Target: DNA/RNA-binding protein Alba-like domain-containing protein, from the TACK group.
Target sequence: MVLIMKSVPIVYVGKKGMSFYLNVCLKLLEKGSHEIILEALGSNICKAVDVYNYLKYLFGHDTLDIEKVEIDMVEGETVRGLPKKVSRLRIHIIDRAKQAI
Starting binder, an antibody Fv with a heavy chain (HC) and a light chain (LC), each numbered sequentially from its first residue: VH: EVQLVESGPALVKPTQTLTLTCSFSGFSLDTDVVRLSWIRQPPGKALEWLALIILYQDFTYITYSSSLKTRLTISKDTSKSQVVLTMTNMDPVDTATYYCARKELFEPGNTTPFALWGRGTLVTVSS VL: QPVLTQPPSASGTPGQRVTISCSGSSSLNIGKSGSWYQQVPGTAPKLLIYGKNYRASGVPDRFSGSKSATSASLAISGLQSEDEADYYCAALERTVGIKTVFGGGTKLTVL

A model of the two together, with the target as the first chain:
Amino acid sequence: MVLIMKSVPIVYVGKKGMSFYLNVCLKLLEKGSHEIILEALGSNICKAVDVYNYLKYLFGHDTLDIEKVEIDMVEGETVRGLPKKVSRLRIHIIDRAKQAI
Amino acid sequence: EVQLVESGPALVKPTQTLTLTCSFSGFSLDTDVVRLSWIRQPPGKALEWLALIILYQDFTYITYSSSLKTRLTISKDTSKSQVVLTMTNMDPVDTATYYCARKELFEPGNTTPFALWGRGTLVTVSS
Amino acid sequence: QPVLTQPPSASGTPGQRVTISCSGSSSLNIGKSGSWYQQVPGTAPKLLIYGKNYRASGVPDRFSGSKSATSASLAISGLQSEDEADYYCAALERTVGIKTVFGGGTKLTVL
Repeated sequence: MVLIMKSVPIVYVGKKGMSFYLNVCLKLLEKGSHEIILEALGSNICKAVDVYNYLKYLFGHDTLDIEKVEIDMVEGETVRGLPKKVSRLRIHIIDRAKQAI
Repeated sequence: EVQLVESGPALVKPTQTLTLTCSFSGFSLDTDVVRLSWIRQPPGKALEWLALIILYQDFTYITYSSSLKTRLTISKDTSKSQVVLTMTNMDPVDTATYYCARKELFEPGNTTPFALWGRGTLVTVSS
Repeated sequence: QPVLTQPPSASGTPGQRVTISCSGSSSLNIGKSGSWYQQVPGTAPKLLIYGKNYRASGVPDRFSGSKSATSASLAISGLQSEDEADYYCAALERTVGIKTVFGGGTKLTVL
């Protein structure tokens, strides 16, 4: 799911395939976004890292960099509504070509 | 060993559709990223970028020159290691040498310049 | 429609240093993505300079480049007769960073 807000769009990396999240990010970049946040919980964290690496490596977006990485633990729920703590990763991707000029 | 070869008609009549093929060899879509552009050059004039296709396994991304996108279509035949450019409604001003070129990711710098060019194919649009 | 501007011609005598400029608007990422190509008449272009100031394989040390946010420069020191060619700069549009714009080209004559 993608939330496009007034400031920085957040891409919530979940159980869909890599191509879905790559296309979302590519569309945001094509429309002129200079910063994107990839957020993932638990087992989806590896995929979020892969999304960034594919954008930079497959597309050669050499102007993309990581501004910061946030790592924390947040409270979620099990299927039955019980509290569960999960790891969260946020990758703040910036496009220096759109930012520094 | 890596090669790009353009093929297509040398002569096209106005209003016809041009179809050009770029055949590539020396790499695998399973392990390699293929970044190909079509670039043209009218006789005695500057290079003009037309389109880019990026191929990797089952992933495909295509983008076109903004000014020509309504006339351009890229398709692929990965079993033949070919990328096909179609350009509709040809006009004498479209007379040019058409190149297929591959972008490569270079380190240091993480840039993707056009490191490999085909020899080009001259397409003349004339009655 | 972003434009990269180059002088249409340049000249020098053997042994001299010649520079070719390339400039454009902030809508082009010249500083990061600028690259240079040599085209000997009748042949396909070949890559000379990419990235900050890296030479492609087989390009002599006498070719060098420099870049700022809105401009790039190709320098050829120790000019030789075989350097007579057309030279193109290229850069990426800032939007997605994958659409290429070429400069108008510079015809270099060795006198």
Every structure and every binding outcome described here is a computer prediction, not a laboratory measurement.

Step 1. Would HC Y61L disrupt binding to the target?

Result: Yes, binding is predicted to be disrupted, and the starting design stays as the reference, meaning the best design so far. HC Tyr61 sits in CDR-H2, where it rests against Leu26 and Phe59 of the target. With Leu there, the model gives no placement reliable enough to read contacts from. Leu is still hydrophobic but has no aromatic ring, so the ring may be what matters here.

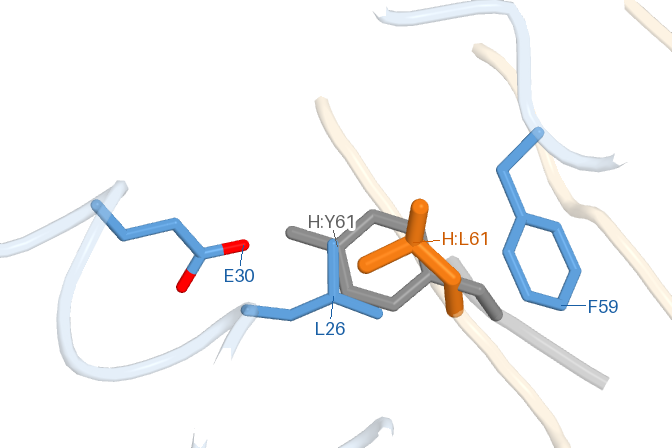
HC Y61L beside target Leu26, Glu30 and Phe59, with the old side chain in gray, the new one in orange and the target's residues in blue. In every panel, a dashed line is a polar contact in that particular model; only those that persist from model to model count as bonds in the text.

Step 2. Is the HC Y61D variant worth synthesizing if my goal is tighter predicted binding?

Result: No, it is predicted to bind worse than the reference, which is unchanged. This is the same CDR-H2 position, and the starting Tyr makes the same contacts with target Leu26 and Phe59. Asp is small and negatively charged, and the model cannot settle on where it goes. A likely reason is that a charged group is a poor partner for a greasy Leu and Phe, and the ring is lost as well.

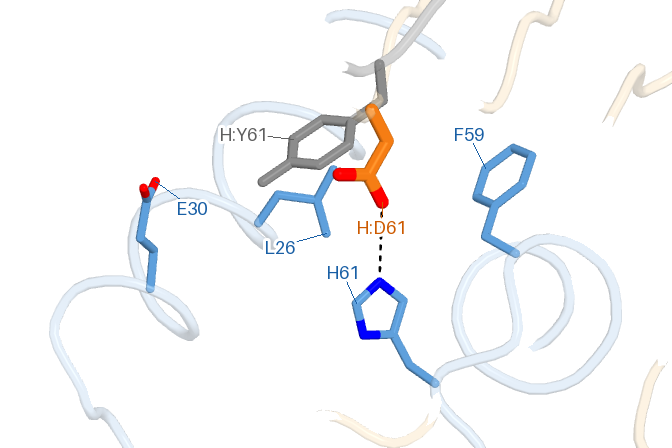
HC Y61D beside target Leu26, Glu30, Phe59 and His61.

Step 3. Is HC F59S something I'd regret ordering, binding-wise?

Result: Probably; binding is predicted to get worse, so the reference holds. HC Phe59 is another CDR-H2 residue, and its side chain lies against Ser19, Leu22 and Phe59 of the target (the two chains happen to share that number). The substitution swaps a large aromatic side chain for a small polar one, and no dependable position is predicted for the new Ser. The loss of hydrophobic bulk is the probable cause.

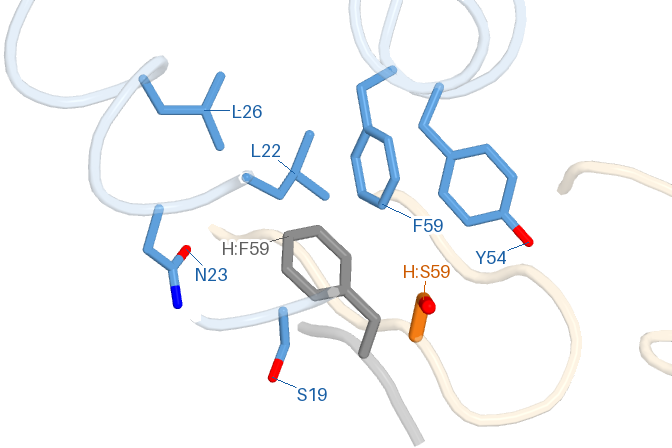
HC F59S beside target Ser19, Leu22, Asn23, Leu26, Tyr54 and Phe59.

Step 4. So if I introduce HC I54W, does binding go down?

Result: Yes, it is expected to drop, and the reference is kept. HC Ile54, also in CDR-H2, touches target Phe59 in the reference. Trp is hydrophobic too, so this substitution changes size and shape more than polarity. The model offers no trustworthy placement for the Trp, so its contacts cannot be compared directly. It may simply be too big for the space Ile fills.

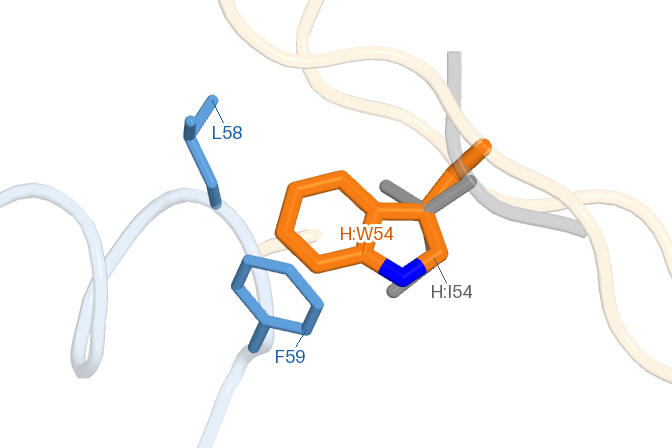
HC I54W, with the variant laid onto the earlier design's pose, beside target Leu58 and Phe59.

Step 5. True or false: with HC Y61A, the binder no longer binds the target as well as the reference.

Result: True, it is predicted to bind less well, and the reference does not change. The substitution returns to the CDR-H2 Tyr that meets target Leu26 and Phe59. Ala cuts the side chain back to a single methyl group, and its position is again too uncertain to interpret. Leu, Asp and Ala are each predicted to be worse than Tyr here, and the aromatic ring is the feature that none of them keeps.

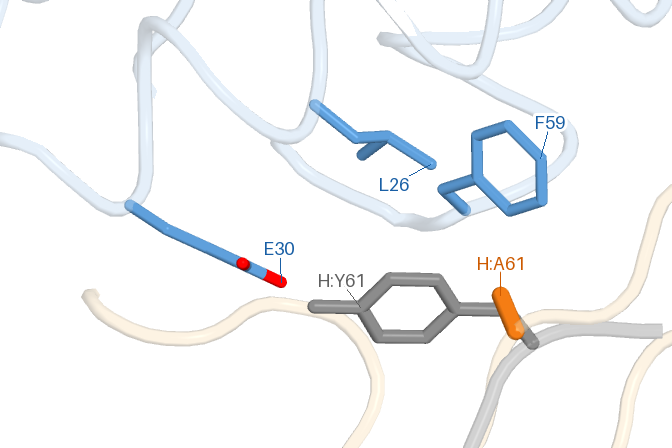
HC Y61A beside target Leu26, Glu30 and Phe59.

Step 6. Would HC N110K disrupt binding to the target?

Result: No, it is predicted to enhance binding, and the design carrying it becomes the new reference. HC Asn110 sits in CDR-H3 and lies against target Asp62. The Lys that replaces it makes only light contact, spread over Gly60, His61 and Asp62. Contact alone therefore does not account for the gain. Charge might: Lys is positive and Asp62 is negative, so a favorable attraction is a reasonable inference.

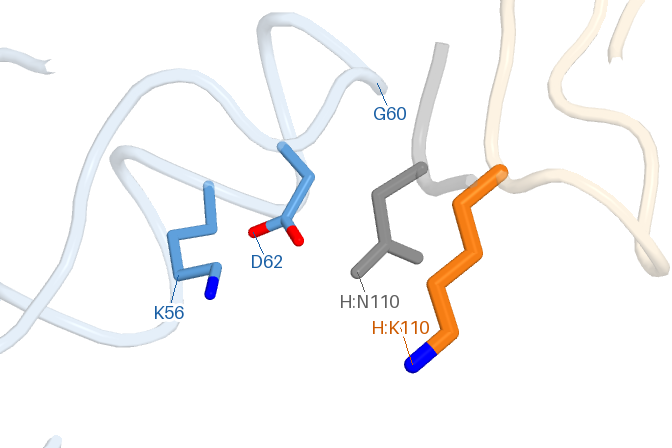
HC N110K beside target Lys56, Gly60 and Asp62.

Step 7. Is the LC L92D variant worth synthesizing if my goal is tighter predicted binding?

Result: No, it is predicted to bind worse, and the reference stays the design with HC Lys110. LC Leu92 is in CDR-L3 but has no lasting contact with the target, and the Asp that replaces it cannot be placed with any certainty. The contacts therefore do not explain this result. What is clear is the chemical change, from a hydrophobic side chain to a negatively charged one.

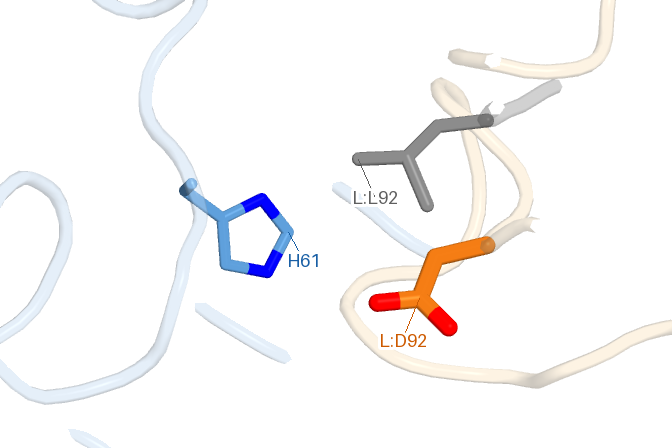
LC L92D beside target His61.

Step 8. Is HC L105Y something I'd regret ordering, binding-wise?

Result: No, it is predicted to improve binding, and it joins HC N110K in the new reference. HC Leu105 is in CDR-H3 and sits against target Tyr57. Tyr at this position keeps that same partner. Elsewhere, HC Ile54 now also reaches target Leu58, and HC Tyr56 forms a hydrogen bond to target Tyr54. A plausible reading is that an aromatic side chain suits the aromatic Tyr57 better than Leu does, though the gains in CDR-H2 may contribute too.

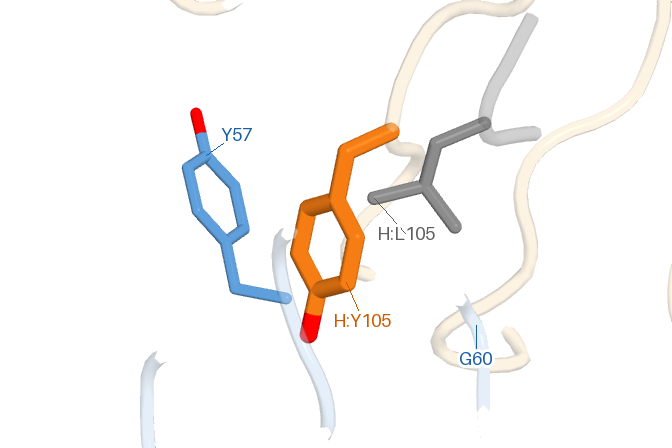
HC L105Y beside target Tyr57 and Gly60.

Step 9. So if I introduce LC G97P, does binding go down?

Result: No, it is predicted to go up, and this substitution is carried forward as well. LC Gly97, in CDR-L3, has no side chain and no steady contact with the target. Pro in its place rests against target Glu30. Other changes come with it: LC Asn29 gains a hydrogen bond to Asp62, and LC Val96 now touches Leu26, while HC Tyr56 gives up its packing on Leu58. The added surface of Pro probably helps, but the model cannot separate its share from that of the other shifts.

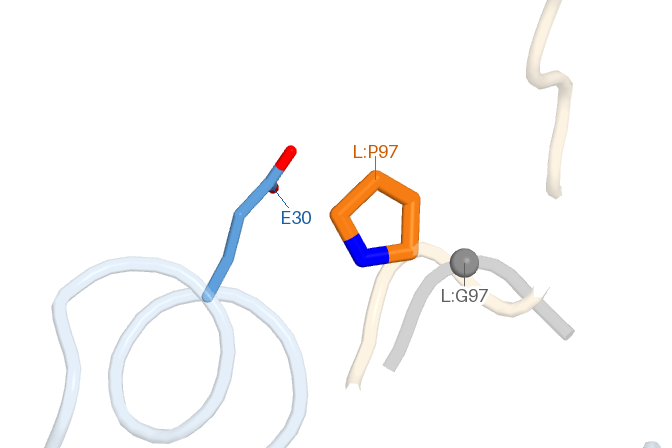
LC G97P beside target Glu30.

Step 10. True or false: with HC T111S, the binder no longer binds the target as well as the reference.

Result: False; it is predicted to bind about as well, and with no gain to keep, the reference remains as it was. HC Thr111 is in CDR-H3 and has no steady contact with the target in the current reference. Ser grazes Gly60 at most. The hydrogen bond from LC Asn29 to Asp62 disappears in this model, yet the predicted outcome hardly moves. Thr and Ser are both small and carry a hydroxyl, which fits a position that matters little.

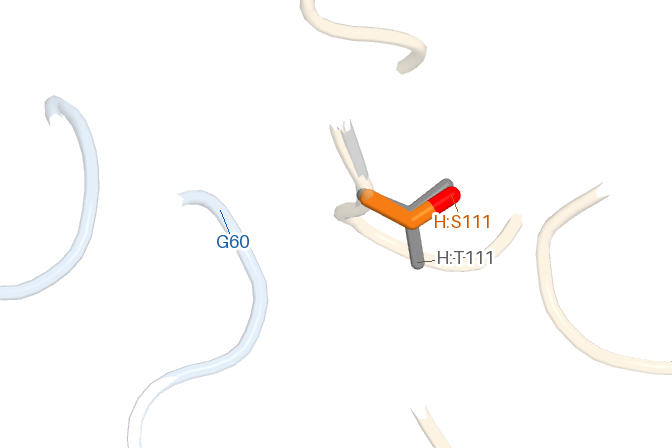
HC T111S beside target Gly60.

Step 11. Would LC V96N disrupt binding to the target?

Result: Yes, binding is predicted to be disrupted, and the reference is retained. LC Val96, in CDR-L3, is in contact with Leu26, Leu29 and Glu30 on the target. Asn keeps only a faint touch on Glu30 and loses both Leu residues. The likely reason is polarity: Asn is close to Val in size but is a much poorer match for a pair of hydrophobic side chains.

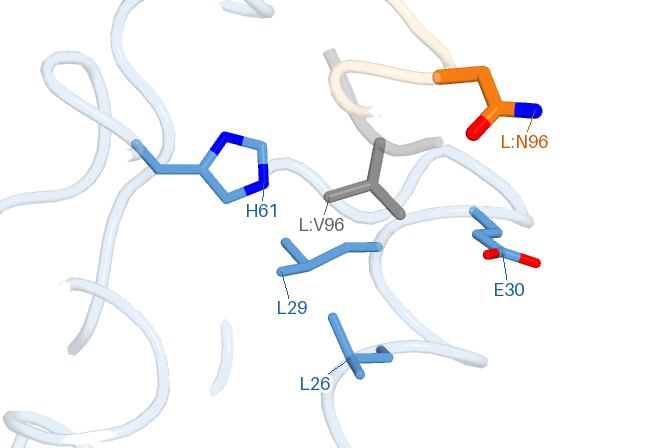
LC V96N beside target Leu26, Leu29, Glu30 and His61.

Step 12. Is the HC T112S variant worth synthesizing if my goal is tighter predicted binding?

Result: No, it is predicted to bind much worse, so the reference stands. In the reference, the side chain of HC Thr112, in CDR-H3, hydrogen-bonds to the backbone of target Phe59 and also lies against that residue. Ser does neither firmly, only brushing Phe59 and Gly60. On the light chain, the Asn29 bond to Asp62 and the Val96 contact with Leu26 go too. Ser still has a hydroxyl, so a hydroxyl alone appears not to be enough; the methyl group that Thr adds may help hold the contact.

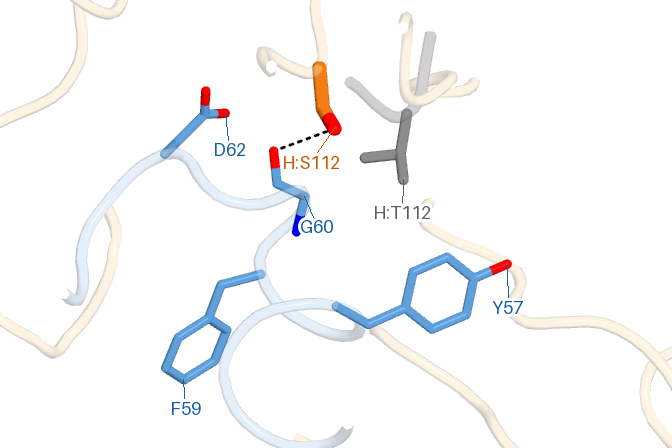
HC T112S beside target Tyr57, Phe59, Gly60 and Asp62.

Step 13. Is HC R35L something I'd regret ordering, binding-wise?

Result: Probably; binding is predicted to get much worse, and the reference is unchanged. The side chain of HC Arg35, in CDR-H1, hydrogen-bonds to the backbone of target Tyr57 and Leu58 and packs against Leu58. Leu has no steady contact there, and the binder's predicted pose shifts. Some contacts appear, such as HC Tyr105 on Leu58 and LC Pro97 on His61. Others vanish, including the hydrogen bonds from HC Tyr56 to Tyr54 and from HC Asp58 to Ser19. The simplest inference is that Leu, with a side chain that cannot hydrogen-bond, cannot do the job of Arg.

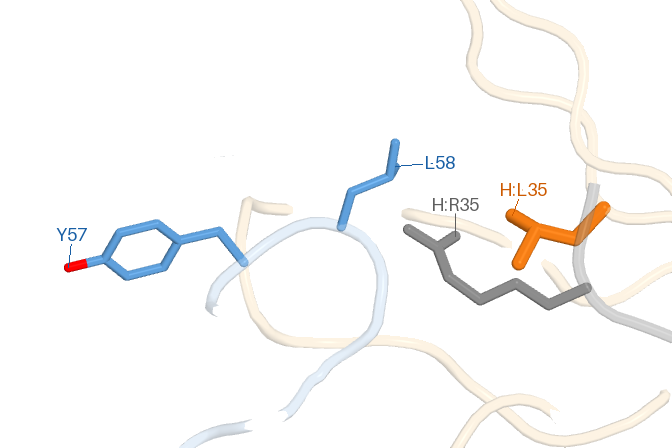
HC R35L beside target Tyr57 and Leu58.

Step 14. So if I introduce HC T112Q, does binding go down?

Result: Yes, it is expected to drop by a large margin, and the reference stays put. This is the CDR-H3 Thr again, with its hydrogen bond to the backbone of target Phe59. Gln is longer and polar, yet it makes only loose contact with Tyr57, Leu58, Phe59 and Gly60. HC Arg35 also loses its packing on Leu58, and HC Phe59 its packing on Ser19 and Asn23. Together with the Ser result, this suggests that the spot is particular about size: a smaller side chain and a larger one both fall well short in the predictions.

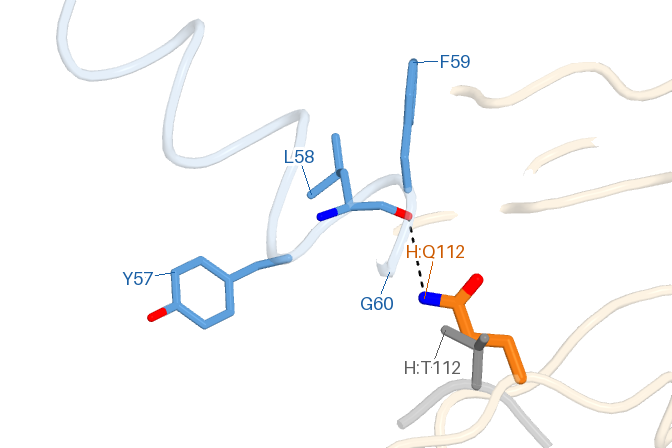
HC T112Q beside target Tyr57, Leu58, Phe59 and Gly60.

Step 15. True or false: with HC D58N, the binder no longer binds the target as well as the reference.

Result: True, it is predicted to bind far less well, and the reference is kept. HC Asp58, in CDR-H2, forms a hydrogen bond to target Ser19. Asn is nearly the same size but has no negative charge, and it is left with only a slight touch on Ser19. The charge of Asp probably makes for a stronger hydrogen bond here than neutral Asn can offer.

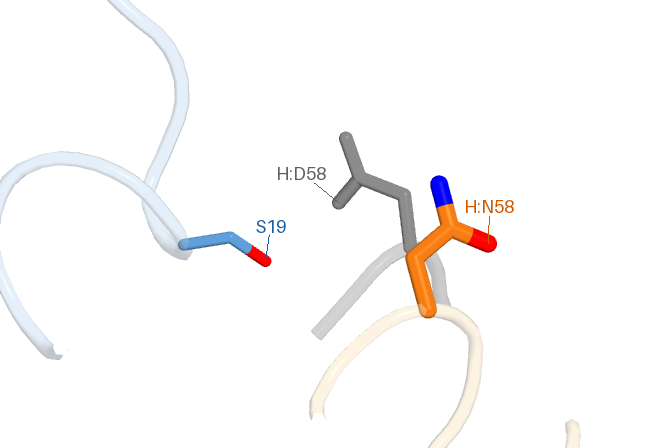
HC D58N beside target Ser19.

Step 16. Would LC N29Y disrupt binding to the target?

Result: Yes, binding is predicted to be disrupted, and the substitution is not carried forward. LC Asn29, in CDR-L1, hydrogen-bonds to target Asp62. Tyr sits against Thr63 instead, and the whole pose shifts. HC Tyr56 picks up Leu58, and HC Tyr105 and HC Thr112 pick up Gly60, but LC Val96 loses Leu26. The much larger Tyr may not fit where the small Asn does, and the new contacts do not appear to make up for the change.

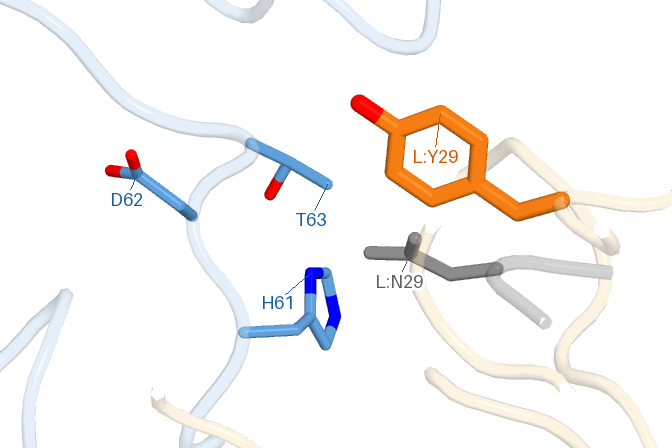
LC N29Y beside target His61, Asp62 and Thr63.

The best design overall is the starting Fv with HC N110K + HC L105Y + LC G97P. It is predicted to bind far better than the start, and its modelled interface carries moderate confidence.
Final binder sequence: VH: EVQLVESGPALVKPTQTLTLTCSFSGFSLDTDVVRLSWIRQPPGKALEWLALIILYQDFTYITYSSSLKTRLTISKDTSKSQVVLTMTNMDPVDTATYYCARKEYFEPGKTTPFALWGRGTLVTVSS VL: QPVLTQPPSASGTPGQRVTISCSGSSSLNIGKSGSWYQQVPGTAPKLLIYGKNYRASGVPDRFSGSKSATSASLAISGLQSEDEADYYCAALERTVPIKTVFGGGTKLTVL

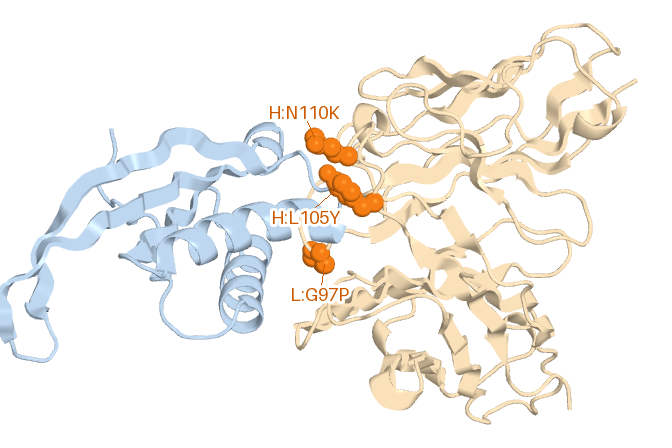
The whole final complex, with the target in pale blue, the binder in pale orange and the side chains that differ from the start shown as orange spheres.

What does this target want from a binder? The predictions favor a largely hydrophobic CDR-H2 set against the target's Leu22, Leu26, Leu58 and Phe59. That means an aromatic Tyr at HC 61, a large Phe at HC 59 and a mid-sized Ile, not a bulky Trp, at HC 54. Alongside these, HC 58 should keep its acid for Ser19.

The backbone of target residues 57 to 59 calls for side chains that can hydrogen-bond to it: Arg at HC 35 and Thr at HC 112, where neither Ser nor Gln is predicted to be an adequate stand-in. At HC 105, Tyr is favored over Leu beside Tyr57. At HC 110, Lys is favored over Asn, plausibly because Asp62 is acidic.

On the light chain, the predictions favor a hydrophobic Val at 96 against Leu26 and Leu29, Pro over Gly at 97 near Glu30, and a small Asn at 29 for Asp62. HC 111 accepts Thr or Ser about equally.

What to avoid, on these predictions, is polar or charged replacements where the binder meets the target's Leu and Phe side chains, loss of the ring at HC 61, and loss of the hydrogen-bonding residues at HC 35, 58 and 112. Asp at LC 92 is also disfavored, for reasons the contacts do not show.